Biochemist: The target is a bacterial addiction module toxin of the HicA family: MAPRTFDRDLRDLLQAAGCRMIRQGKGSHEIWTSPAGGTSFAVPVGIASRHTANAILKQAGLKKAF

The starting antibody Fv, numbered sequentially along each chain, is: VH: QVQLVESGGGVVQPGRSLRLSCAASGFTSVLYEFHWVRQAPGKGLEWVAVIKMVNGKKYYTDSVKGRFTISRDNSKNTLYLQMNTLRAEDTAVYYCARYILEINLPPGLDPDVWGKGTTVTVSS VL: DIQMTQSPSSLSASVGDRVTITCRASQSIDDDLNWYQQKPGKAPKLLIYAASRLQSGVPSRFSGSGSGTDFTLTISSLQPEDFATYYCQQDDSHPWTFGGGTKVEIK

Structural biologist: Every structure and outcome here reflects a computational prediction of the interface rather than a laboratory measurement.

Biochemist: What does VL H94N do?

Structural biologist: This CDR-L3 histidine has no lasting target contact, and replacing it is predicted to be tolerated. Asparagine makes none either, though VH M53 now meets target L13. The starting design remains our template.

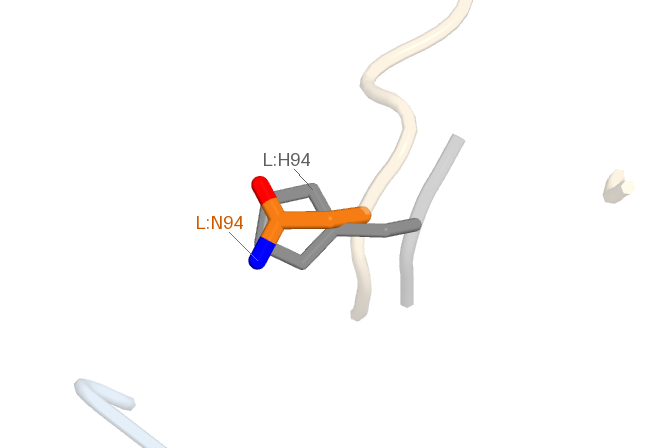
VL H94N, with no target residue near enough to draw; close-ups show old side chains in gray, new ones in orange and target residues in blue. The close-ups each come from a single predicted structure, whose polar contacts are dashed; the description keeps to bonds found in a majority of the models.

Biochemist: And VH N55S with VL Y49F?

Structural biologist: VH N55, in CDR-H2, grazes target D9, while framework residue VL Y49 grazes target K63. Predicted binding is weaker. The variant has no reliable placement on the target, and either mutation could be responsible.

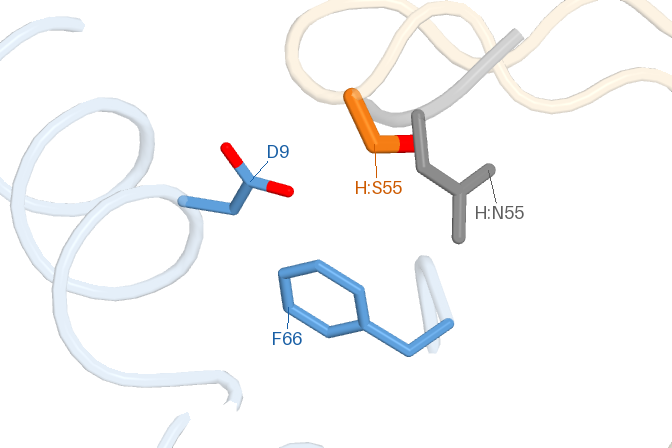
VH N55S beside target D9 and F66.

Biochemist: What about VH N104I in CDR-H3?

Structural biologist: The asparagine just brushes target G61. The mutation is predicted to be advantageous and enters the template. Isoleucine only skims target A36, but VH V30 gains target L13, VH L31 gains L62, and VH K52 hydrogen-bonds to the backbone of A65, while VH V54 loses F66. The benefit may come from this wider settling.

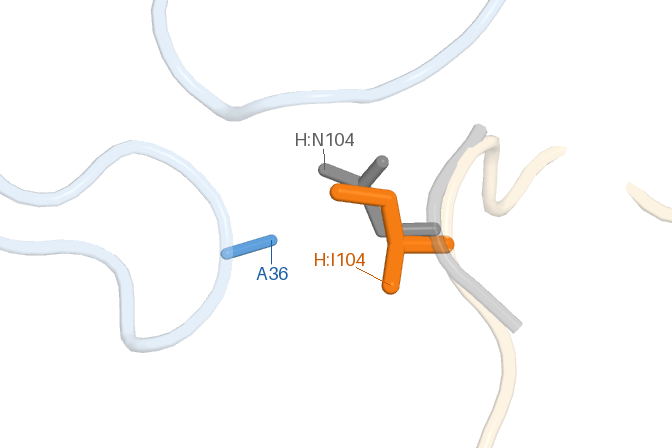
VH N104I beside target A36.

Biochemist: How does VH N55L fare?

Structural biologist: The asparagine now lightly touches target D9 and F66. Leucine is predicted to be very damaging, and its position is uncertain. Since the serine variant also suffers, asparagine's particular shape and polarity may matter beside the target's aspartate.

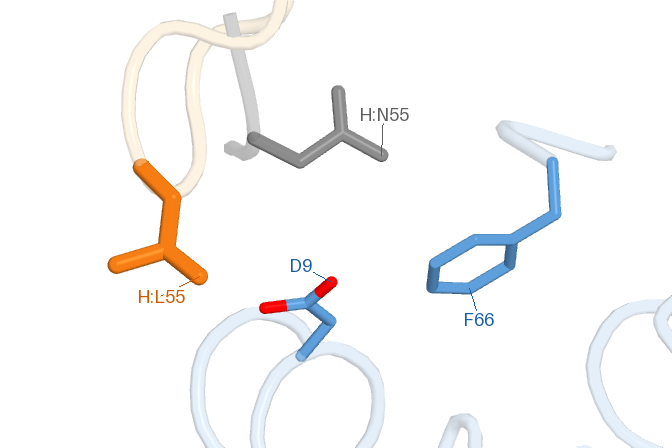
VH N55L beside target D9 and F66.

Biochemist: Suppose we combine VH L31I and VL D31N.

Structural biologist: VH L31, in CDR-H1, rests against target L13, A16, A17 and L62; VL D31 is marginally in touch with target K58. Predicted binding is much weaker. The new asparagine hydrogen-bonds to K58, but isoleucine keeps only the alanines. Branching nearer the backbone may limit its reach, although the lost VL charge could also contribute.

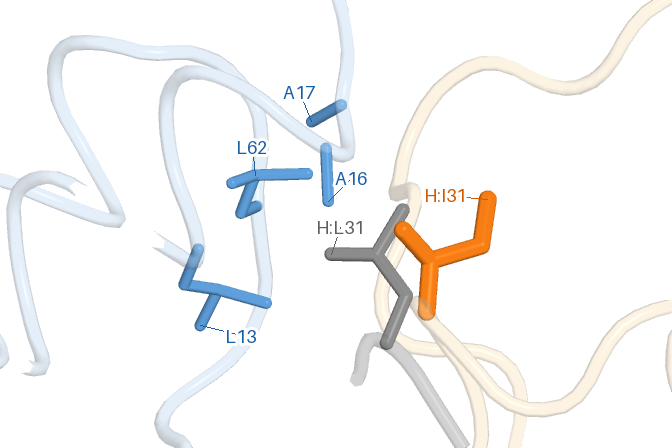
VH L31I with target L13, A16, A17 and L62.

Biochemist: What happens with VH Y99E?

Structural biologist: This CDR-H3 tyrosine lies against target K63. The predicted effect is strongly negative. Glutamate still packs there and adds a salt bridge, but VH V30, L31 and L101 each lose a contact. A charge pair apparently cannot replace the ring's support.

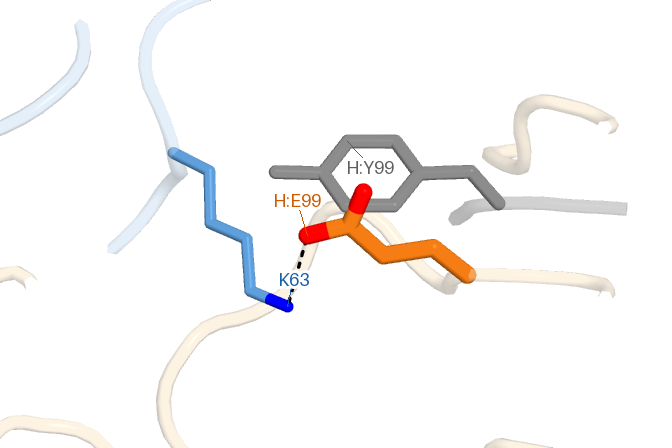
VH Y99E beside target K63.

Biochemist: And the shorter acid, VH Y99D?

Structural biologist: It replaces the same ring against target K63, and is far inferior by the score. Aspartate forms the salt bridge without the packing. Both acids pay a cost for shedding water, which may help explain why tyrosine does better.

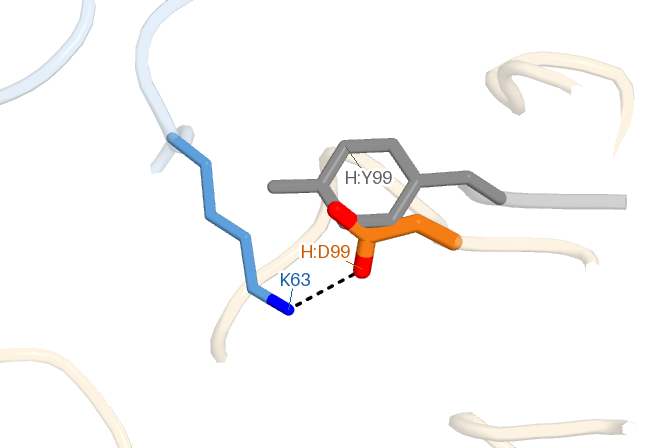
VH Y99D beside target K63.

Biochemist: What does VH L31F bring?

Structural biologist: The leucine occupies the nonpolar patch of target L13, A16, A17 and L62. Phenylalanine is predicted to diminish binding sharply, and no dependable pose emerges. Together with the isoleucine variant, this suggests that shape matters as well as hydrophobicity.

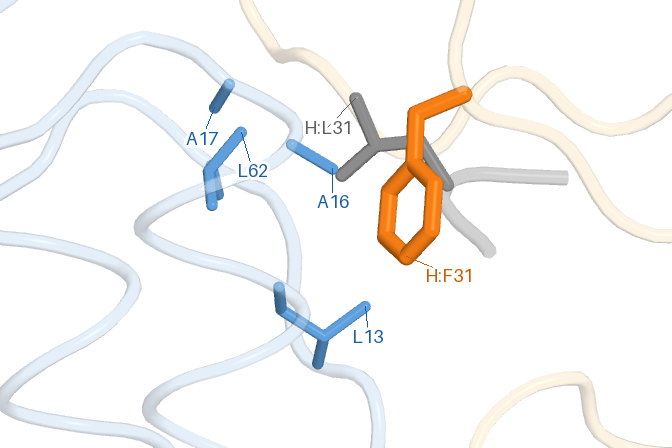
VH L31F, overlaid on the template's pose, with target L13, A16, A17 and L62.

Biochemist: How about VH E33D in CDR-H1?

Structural biologist: The glutamate only just reaches target K64 and A65. Shortening it is predicted to be highly damaging. Aspartate has no persistent target contact, and VH V30, L31 and L101 lose packing, although VH N55 gains a hydrogen bond to target D9. Glutamate's length may help seat the surrounding loops.

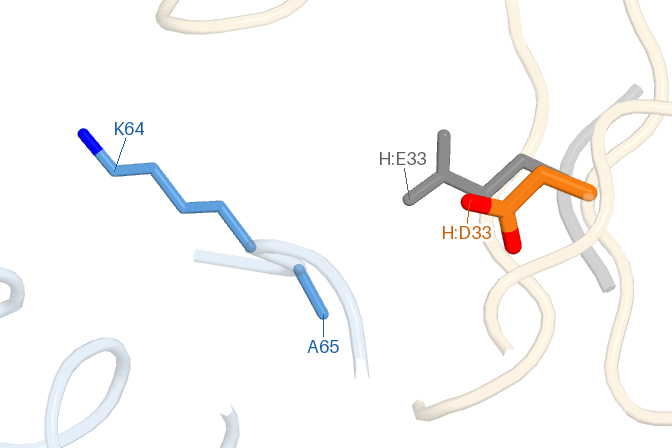
VH E33D near target K64 and A65.

Biochemist: What comes of VH I104P?

Structural biologist: The isoleucine skims target A36. With proline, predicted binding is far weaker. That contact fades, VH L101 and I103 stop packing against target K63 and G61, and VH V30 leaves target L13. Proline's constrained backbone probably distorts CDR-H3.

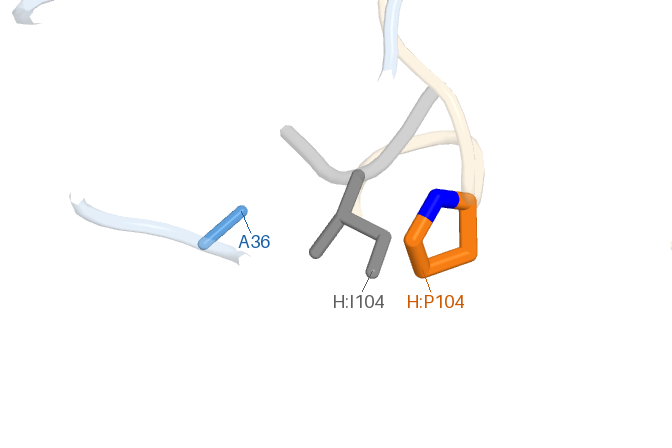
VH I104P near target A36.

Biochemist: And VH V54I together with VH E102L?

Structural biologist: VH V54, in CDR-H2, sits against target D9 and L13, and VH E102, in CDR-H3, against target L62. The pair is predicted to boost binding, so both join the template. Isoleucine keeps valine's partners, leucine adds target A17, and VH I104 settles onto target A36, though VH L31 loses L62 and VH L101 its packing on K63. Leucine plausibly suits this nonpolar patch better than a charge does, but neither mutation is assessed alone.

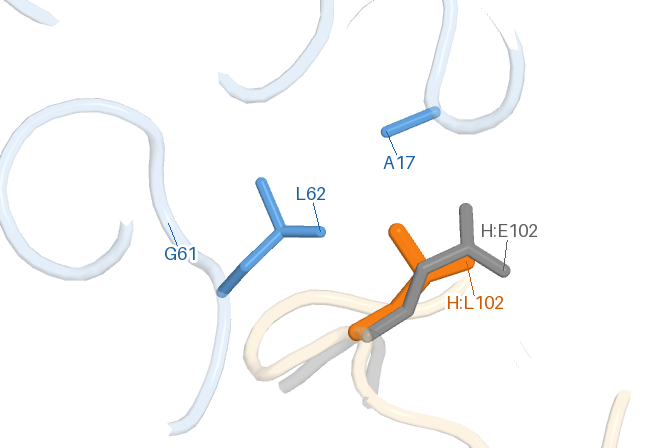
VH E102L with target A17, G61 and L62.

Biochemist: What about VL S52N in CDR-L2?

Structural biologist: The serine has no regular partner on the target. The predicted effect is neutral, and the template stays. Asparagine finds no partner either, and the salt bridge from VL D32 to target K64 disappears at no evident cost.

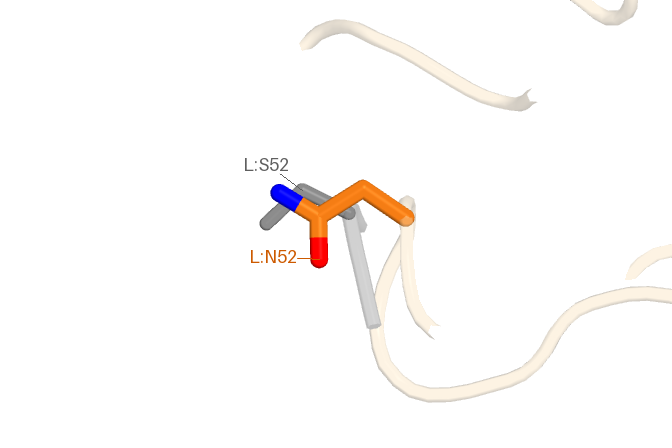
VL S52N, with no target residue near enough to draw.

Biochemist: How does VH I54N compare?

Structural biologist: Isoleucine covers target D9 and L13. The variant is inferior by the score. Asparagine retains only L13, VH L102 loses target L62, and VL D32 again loses its bridge to target K64. A polar amide is probably a poorer neighbour for the target's leucine.

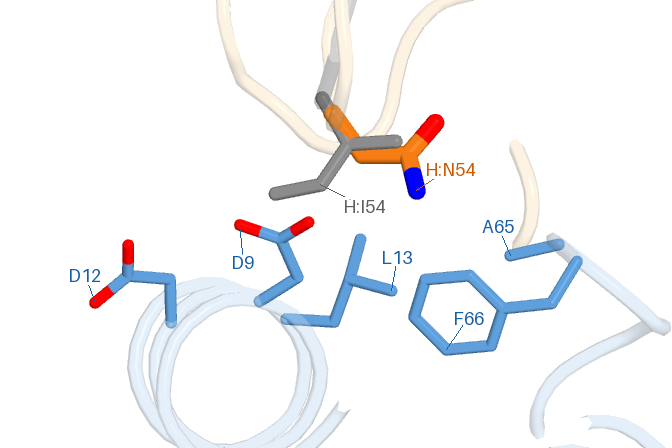
VH I54N among target D9, D12, L13, A65 and F66.

Biochemist: What if we pair VH V30W with VH I103V?

Structural biologist: VH V30 touches target L13. VH I103 lies along target G61, L62 and K63, with a backbone-to-backbone hydrogen bond to G61. The combination is predicted to diminish binding greatly. Valine preserves those contacts, whereas tryptophan trades L13 for target D12 and A16. The bulky ring is the likelier cause, though this variant cannot separate them.

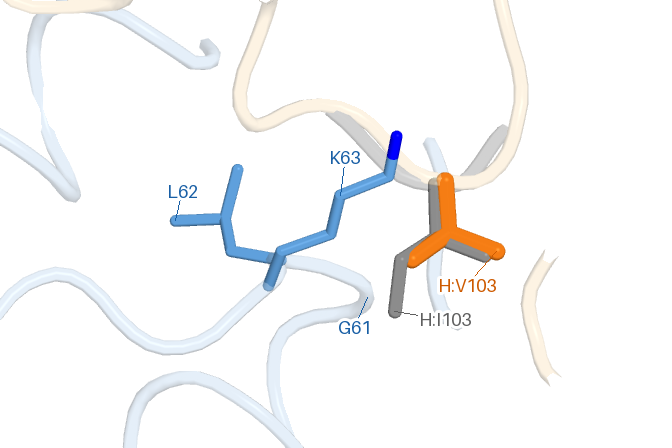
VH I103V with target G61, L62 and K63.

Biochemist: And VL H94N on the current template?

Structural biologist: The histidine still lacks a stable target contact. Predicted binding is essentially unchanged, and asparagine also stays clear of the target. The template keeps histidine.

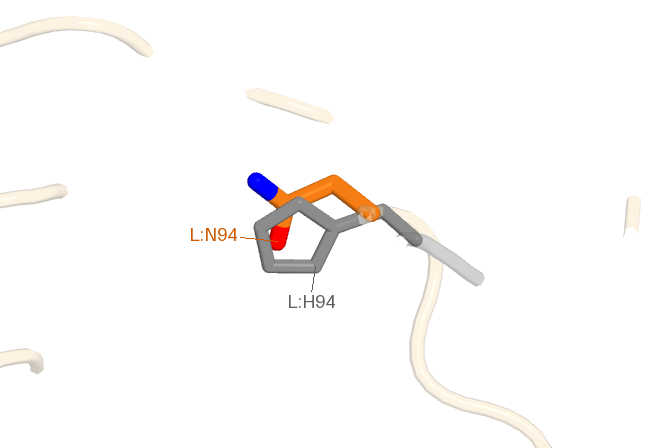
VL H94N, with no target residue close enough to show.

Biochemist: What does VH I103A do?

Structural biologist: It trims the side chain running along target G61, L62 and K63. This is predicted to be tolerated, without displacing the template. Alanine packs only against L62 but keeps the hydrogen bond to G61, while VH Y99 and L101 pick up target K63 and A65. The backbone seems to matter more here than side-chain size.

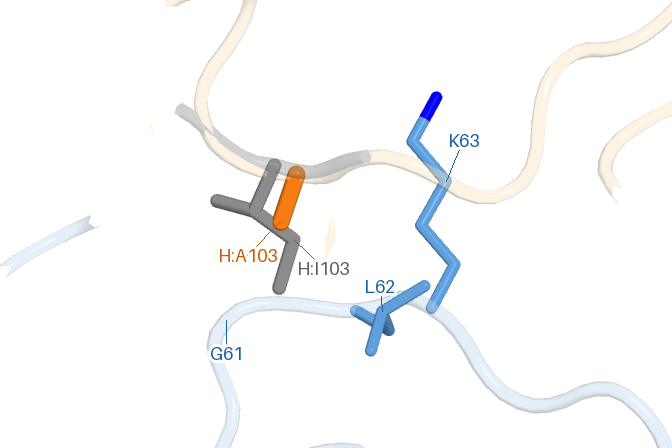
VH I103A with target G61, L62 and K63.

Biochemist: And VH P111K in CDR-H3?

Structural biologist: The proline makes no sustained contact with the target. Predicted binding is stronger, and the mutation is kept. Lysine merely brushes target K63, but VH L101 packs against that residue again, and VL D32 switches its salt bridge from target K64 to K63. Direct contact hardly explains the gain; removing proline may let the loop settle differently.

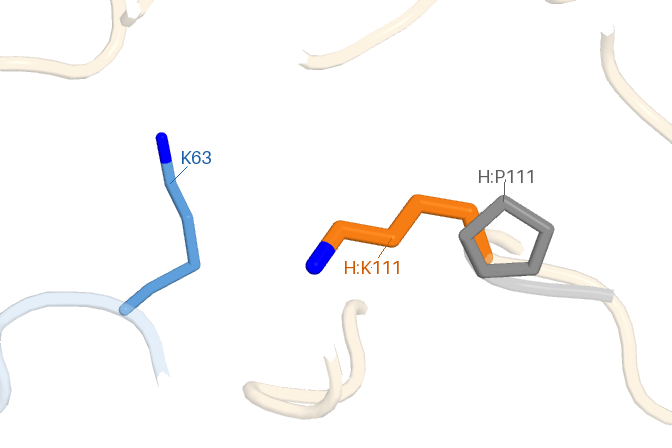
VH P111K near target K63.

Biochemist: Which design comes out best overall?

Structural biologist: The one carrying VH V54I, E102L, N104I and P111K. Its predicted binding is much stronger than the starting design's, with a confidently modelled interface: VH: QVQLVESGGGVVQPGRSLRLSCAASGFTSVLYEFHWVRQAPGKGLEWVAVIKMINGKKYYTDSVKGRFTISRDNSKNTLYLQMNTLRAEDTAVYYCARYILLIILPPGLDKDVWGKGTTVTVSS VL: DIQMTQSPSSLSASVGDRVTITCRASQSIDDDLNWYQQKPGKAPKLLIYAASRLQSGVPSRFSGSGSGTDFTLTISSLQPEDFATYYCQQDDSHPWTFGGGTKVEIK

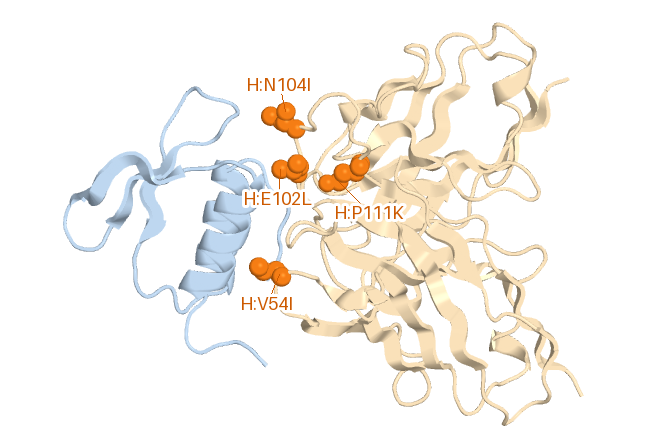
The final complex, with the target pale blue, the binder pale orange and side chains that differ from the start as orange spheres.

Biochemist: So what does this target want from a binder?

Structural biologist: The predictions favor aliphatic side chains at VH V30, L31, I54 and L102, covering the target's helical D9, L13, A16 and A17 and its loop residue L62. They favor backbone hydrogen bonds from VH L101 and I103 to target K63 and G61, with alanine also acceptable at VH 103. VH K52 binds the backbone of target A65, while acidic VL D32 and D91 pair with target K63, and VL D92 with K64.

Around this core, they favor keeping VH E33, N55 and Y99, with isoleucine at VH 104 and lysine at VH 111. They disfavor phenylalanine at VH 31, probably tryptophan at VH 30, asparagine at VH 54, proline at VH 104, and acids at VH 99, even when these form a salt bridge.